Interviewer: The starting design is an 81-residue minibinder against a DUF995 domain-containing protein from Rhodobacterales.

The binder reads: QTYEEQMGEMYKRFIELYNIAKKLFGKDSPPAKAVLSIFIGVLDFFFANPAKFAKKEGQEAFVAEVAGLLKFLEDLIKASQ

The target reads: MRTLAVVTLCLCTGMARAEAPLSAEAFDALTLGRTMTWAEFGQVYGVEQYLPDRRVRWTVLGDDCKTGHWYAEGPAICFLYDDRLDPVCWEITQSGTGLLARHTASPPDAAPVVIVETSEPMACFGPEVGA

Structure prediction before any mutation:
Amino acid sequence: MRTLAVVTLCLCTGMARAEAPLSAEAFDALTLGRTMTWAEFGQVYGVEQYLPDRRVRWTVLGDDCKTGHWYAEGPAICFLYDDRLDPVCWEITQSGTGLLARHTASPPDAAPVVIVETSEPMACFGPEVGA
Amino acid sequence: QTYEEQMGEMYKRFIELYNIAKKLFGKDSPPAKAVLSIFIGVLDFFFANPAKFAKKEGQEAFVAEVAGLLKFLEDLIKASQ
């Protein structure tokens, strides 16, 4: 009589859970050196370049660029532009089509902002980001 | 037509009006600046009030307000020609 030690694995744990918000390091790895569109309700409203040292350049509809930076705050990625006192914070997850951003105060069933890489150069003129 | 579809059509219209105003009057013109400034205001208000837009009443009020802003911008562009 031999002991069949059936290892009961919780096979449904850790393999099919909801996506966790990206860490700072994961977000940086996915975005650095890229230009990405931000779309809401199926419409691109802004474009953002992701630069070294967690710096960004941002434009709405191709108008004058503004610069800023992002940082992690708990599960959120927060963007603070140089001329603003208040950040905008997002919980960002990876999707097969890019990234999904949810404002930290949004209901969980609200449609996310969709972030997708673009090869088109930014169509704006603004302050140079220093080297 | 869903709320998301209505908002998507209105965002698309802002983009169209901005491109029209830039082409007709230049990117630094008062009509082009007005379209952009109003659209940025809509984005700011929407992102500052996410709980309001989880409810149907808030959604309907917002759609109506944004439709009025688009009407104002359309009239402004027409008057500027």

How do they fit together?

Designer: Mainly through two binder helices. On the first, Y3, E4, M7 and Y11 gather around target F41, and Y11 hydrogen-bonds to target E40. The second runs from target V60, L61 and D63, across Y45, to W90, H103 and the loop at A105 to P107. All structures and binding effects here are computed predictions, not laboratory measurements.

Interviewer: What does L43I do, in the binder's second helix?

Designer: The modelled interface is essentially unchanged, so the starting design remains the incumbent, the best so far. Either isomer rests against target Y45, and moving the branch point seems to matter little.

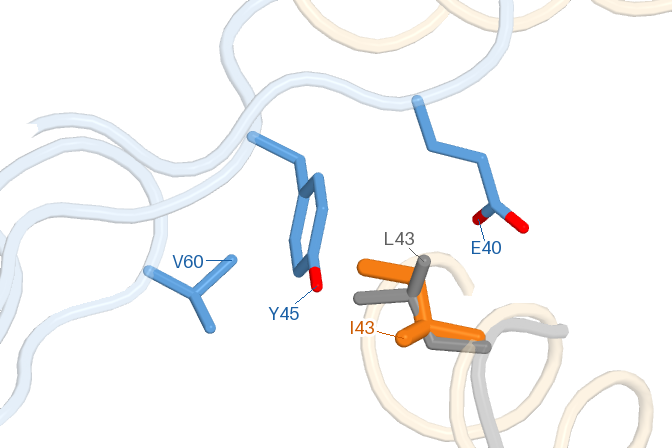
L43I beside target E40, Y45 and V60, with the old side chain gray, the new one orange and target residues blue. In every panel, a dashed line is a polar contact in that particular model; the text goes by what most predictions agree on, which may be fewer bonds.

Interviewer: And L36V, earlier in that helix?

Designer: The modelled interface improves, and this candidate becomes the incumbent. Leucine touches target V60, L61 and D63, while valine keeps only D63. However, binder Y18 now meets D63 and binder K33 forms a salt bridge with it. A smaller side chain may let this acidic loop settle closer, outweighing a new like-charge approach between binder D28 and target D64.

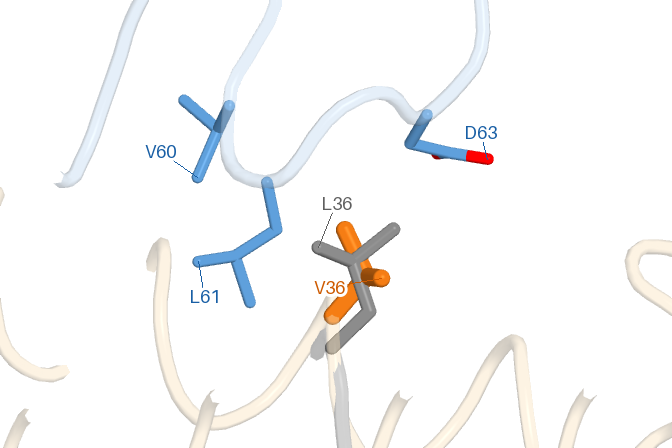
L36V with target V60, L61 and D63.

Interviewer: What about F46Q, also in the second helix?

Designer: It improves the modelled interface and is carried forward. Phenylalanine lies against target E40 and F41. Glutamine keeps the F41 contact and hydrogen-bonds to E40, plausibly because an amide suits a carboxylate better than a nonpolar ring does. Binder Y3 also regains a contact with F41 that lapses with L36V.

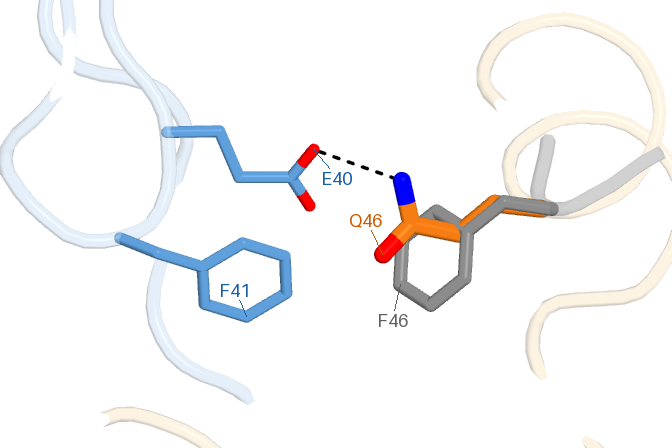
F46Q with target E40 and F41.

Interviewer: How does nearby D44Y fare?

Designer: The modelled interface holds level, and the incumbent stays. Aspartate makes a salt bridge with target R84, whereas tyrosine leans against that arginine, and binder F47 loses touch with target E40. Packing may roughly compensate for the lost charge pair.

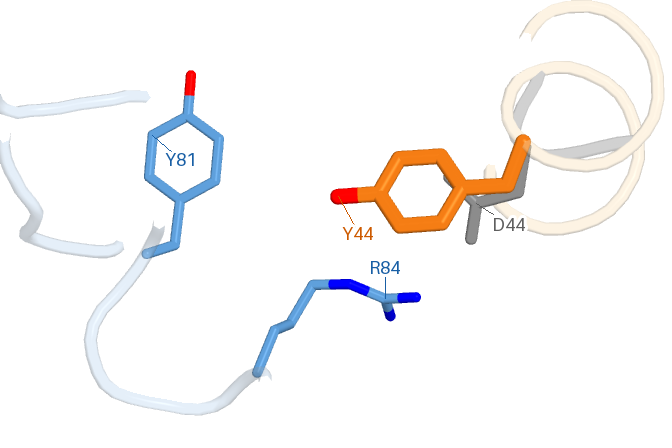
D44Y with target Y81 and R84.

Interviewer: In the first helix, what happens with Y11K?

Designer: The modelled interface deteriorates sharply. Tyrosine hydrogen-bonds to target E40 and fits against E40, F41 and Q43; lysine offers only a salt bridge to E40. Binder Y3 and Y18 also lose their contacts with target F41 and D63, respectively. Charge apparently cannot replace the ring and its hydroxyl.

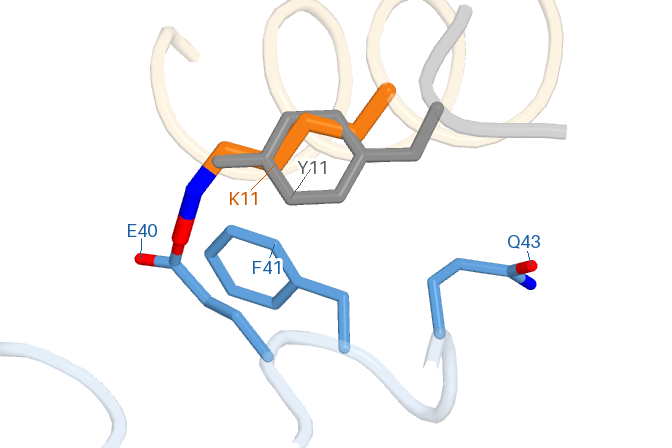
Y11K with target E40, F41 and Q43.

Interviewer: And F47M, in the second helix?

Designer: No real change in the modelled interface, so it is not kept. Phenylalanine contacts target E40, Y45, W90 and H103, with a backbone hydrogen bond to H103. Flexible methionine touches V88, W90 and H103. Binder Y11 gains target Y45, while binder I15 and Q46 lose contacts. The contacts alone don't explain why those losses cost so little.

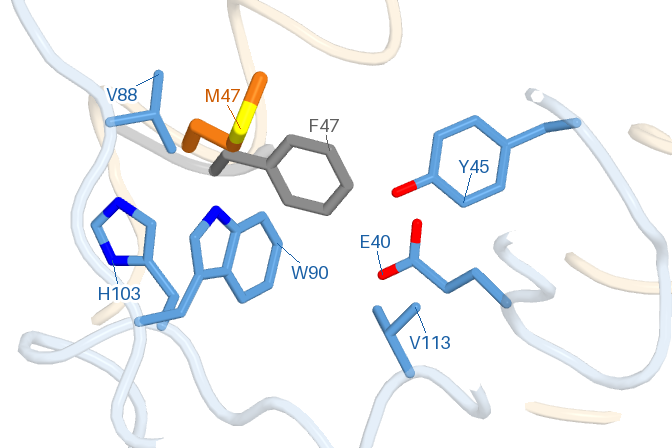
F47M with target E40, Y45, V88, W90, H103 and V113.

Interviewer: What does P50W do, a turn further along?

Designer: It leaves the modelled interface about where it is. Proline meets target A105 and S106, and tryptophan extends that to H103, P107 and A110. Binder I15, Y18 and F47 each give up some packing, which may offset the broader coverage. The incumbent stands.

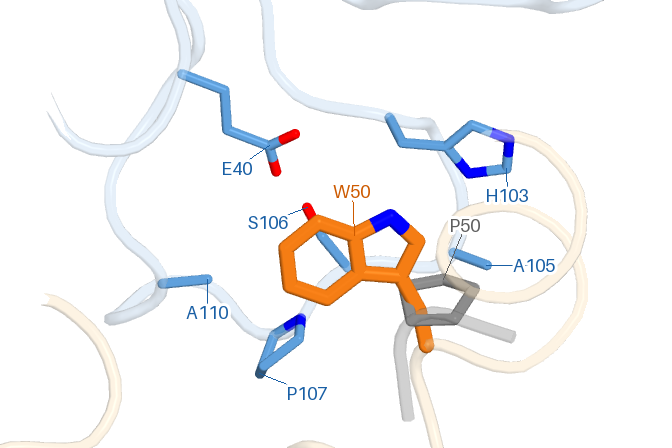
P50W with target E40, H103, A105, S106, P107 and A110.

Interviewer: And A54F, further still?

Designer: The modelled interface neither improves nor deteriorates appreciably, and alanine stays. Both side chains touch target P107, so the ring finds no new partner, while binder Y18 loses its packing against target D63.

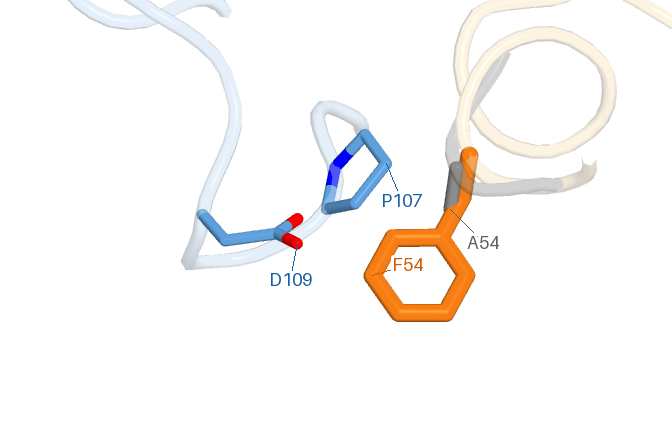
A54F with target P107 and D109.

Interviewer: What about Y3F, near the binder's amino terminus?

Designer: The modelled interface is much the same, and tyrosine is retained. Either ring sits against target F41, suggesting that this hydroxyl contributes little.

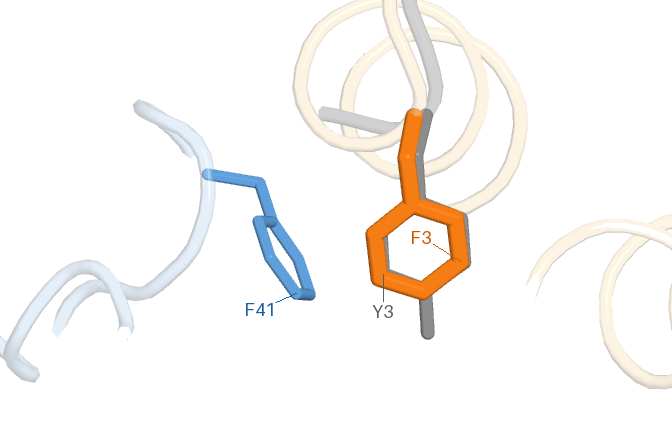
Y3F with target F41.

Interviewer: How does Y11N compare with the incumbent?

Designer: The modelled interface deteriorates. Asparagine still touches target Q43, but the E40 hydrogen bond and the packing against E40 and F41 disappear, as does binder Y3's contact with F41. The amide is probably too short to span the site that tyrosine fills.

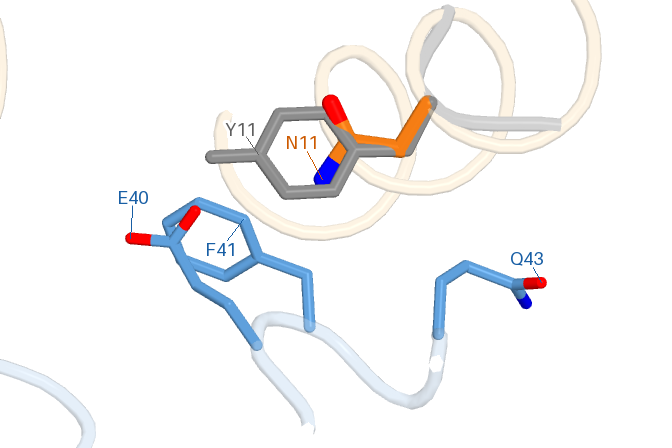
Y11N with target E40, F41 and Q43.

Interviewer: And the paired substitutions Y11H/K12N?

Designer: The modelled interface deteriorates severely. Histidine still lies against target E40, F41 and Q43 but lacks tyrosine's hydrogen bond to E40. Binder N12 touches Q43, as lysine does. The missing bond may contribute, though the contacts hardly explain so large a drop, and neither substitution can be blamed alone.

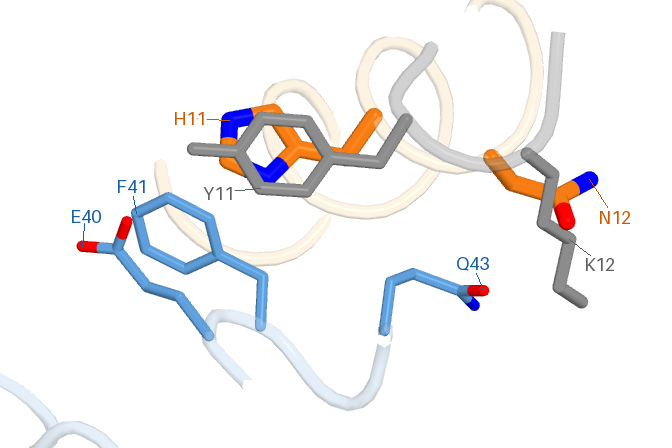
Y11H/K12N with target E40, F41 and Q43.

Interviewer: What comes of F47R/P50A, in the second helix?

Designer: This candidate improves the modelled interface and takes over as incumbent. Arginine keeps phenylalanine's packing against target W90 and H103, loses the backbone hydrogen bond, and adds a salt bridge to E40 and a hydrogen bond to Y45. Alanine keeps target A105 but not S106. Binder Y11 gains target Y45, while binder Y3 leaves F41. Arginine's long stem and charged tip seem well matched to an aromatic patch beside an acid, but the credit belongs to the pair.

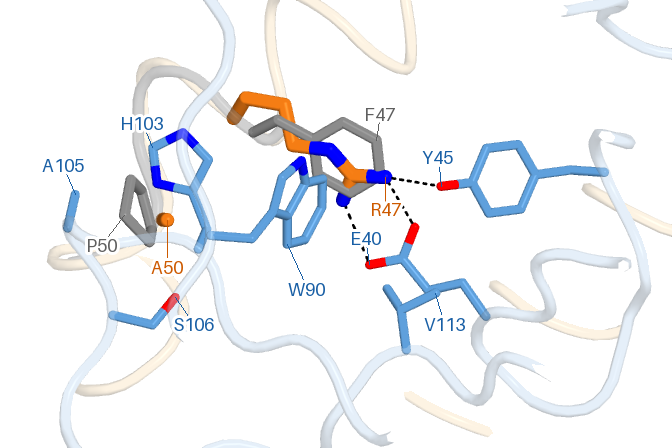
F47R/P50A with target E40, Y45, W90, H103, A105, S106 and V113.

Interviewer: And K33R/L43V, along the same helix?

Designer: There is a large deterioration in the modelled interface. Lysine pairs with target D63 and D64, arginine with D64 alone. Valine still touches target Y45, as leucine does, but binder Y11 loses Y45 and its whole hold on E40. New packing by binder Y3 and R47 evidently does not compensate. Either substitution, or both, could be responsible.

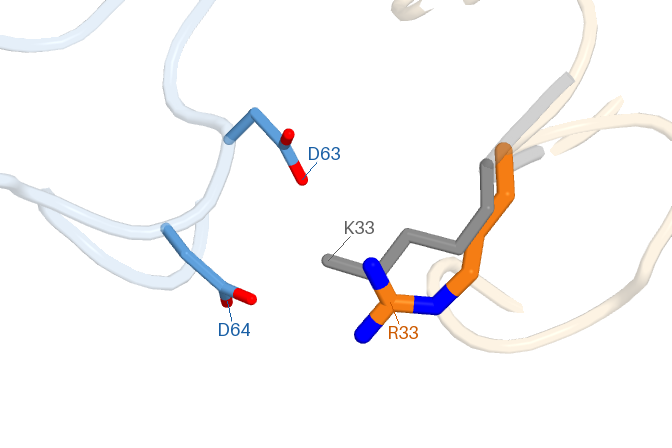
K33R with target D63 and D64.

Interviewer: What about G8K, in the first helix?

Designer: The modelled interface deteriorates greatly. Glycine only grazes target F41 and Q43, and with lysine the binder cannot be placed reliably, so its contacts are unknown. One inference is that the helix passes too close to the target here to accommodate a long side chain.

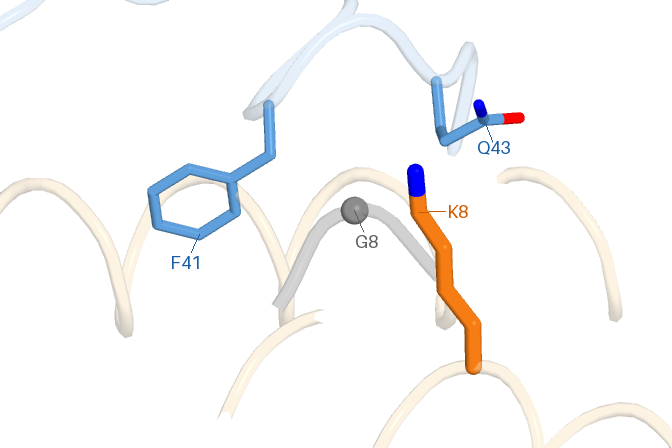
G8K laid onto the earlier design's pose, with target F41 and Q43.

Interviewer: How does I15Q/R47V do, with a substitution in each helix?

Designer: The modelled interface comes out about even, and the incumbent stays. Isoleucine only brushes target Q43, V44 and L61, whereas glutamine rests against L61 and hydrogen-bonds to its backbone. Valine touches target V88 and H103, giving up arginine's links to E40, Y45 and W90. Binder Y3 returns to target F41. Gains on one helix may balance losses on the other.

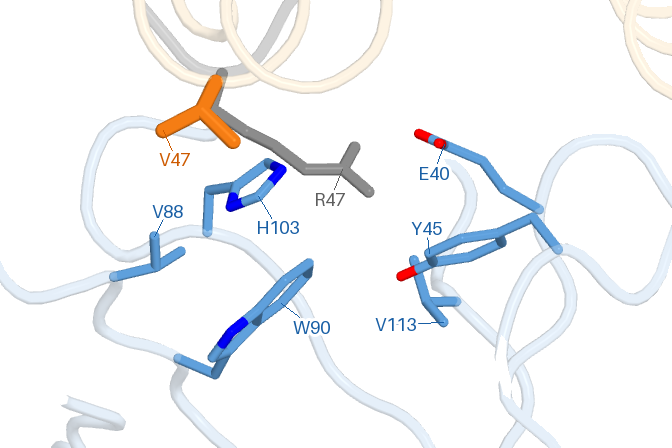
R47V with target E40, Y45, V88, W90, H103 and V113.

Interviewer: And A51L, in the second helix?

Designer: It makes no appreciable difference to the modelled interface and is not adopted. Alanine scarcely reaches target A105, and leucine only skims A105 and P107, so the extra bulk seems to find little to bury against.

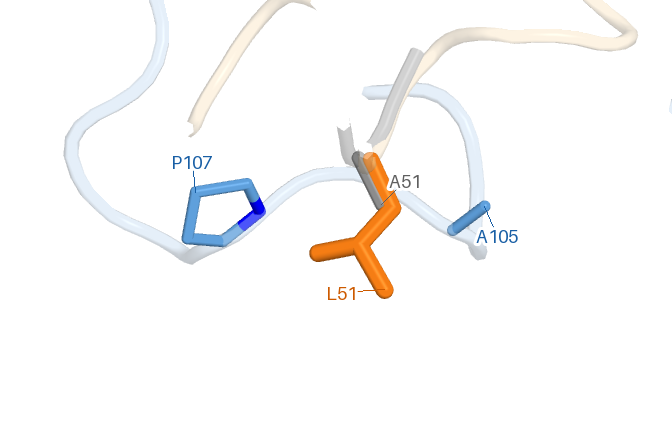
A51L with target A105 and P107.

Interviewer: Which candidate ranks best overall?

Designer: The one carrying L36V/F46Q/F47R/P50A. Its modelled interface is greatly improved over the start, and the pose is predicted with confidence.

Its sequence is: QTYEEQMGEMYKRFIELYNIAKKLFGKDSPPAKAVVSIFIGVLDFQRANAAKFAKKEGQEAFVAEVAGLLKFLEDLIKASQ

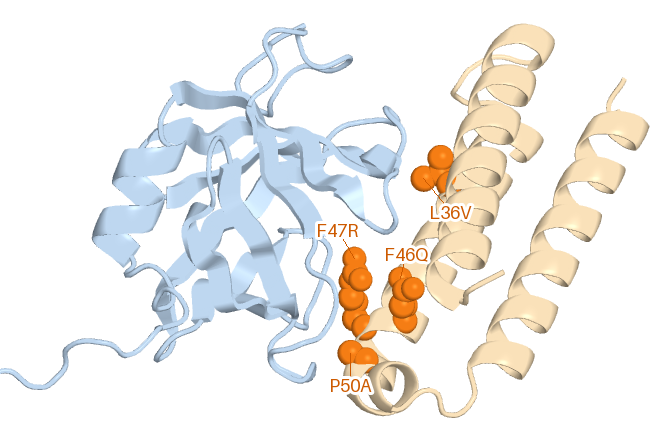
The whole final complex, with the target pale blue, the binder pale orange and side chains that differ from the start as orange spheres.

Interviewer: So what does this target want from a binder?

Designer: The predictions favor polar partners around target E40, backed by packing against the neighbouring aromatics. That means tyrosine at binder position 11, glutamine at 46, and arginine at 47 together with alanine at 50. Position 47 has some latitude, since methionine matches phenylalanine, and valine paired with I15Q matches arginine.

Nonpolar binder residues F39, I40 and L43 cover target Y45, V60 and L61. At the target's acidic D63 and D64 loop, the favored arrangement has a compact valine at binder 36, with K27 and K33 supplying positive charge and Y18 a hydrogen bond.

The predictions argue against lysine or asparagine at binder 11, lysine in place of G8, and the pairs Y11H/K12N and K33R/L43V. Larger side chains at 44, 50, 51 and 54 bring no predicted gain in binding, even where they touch more of the target.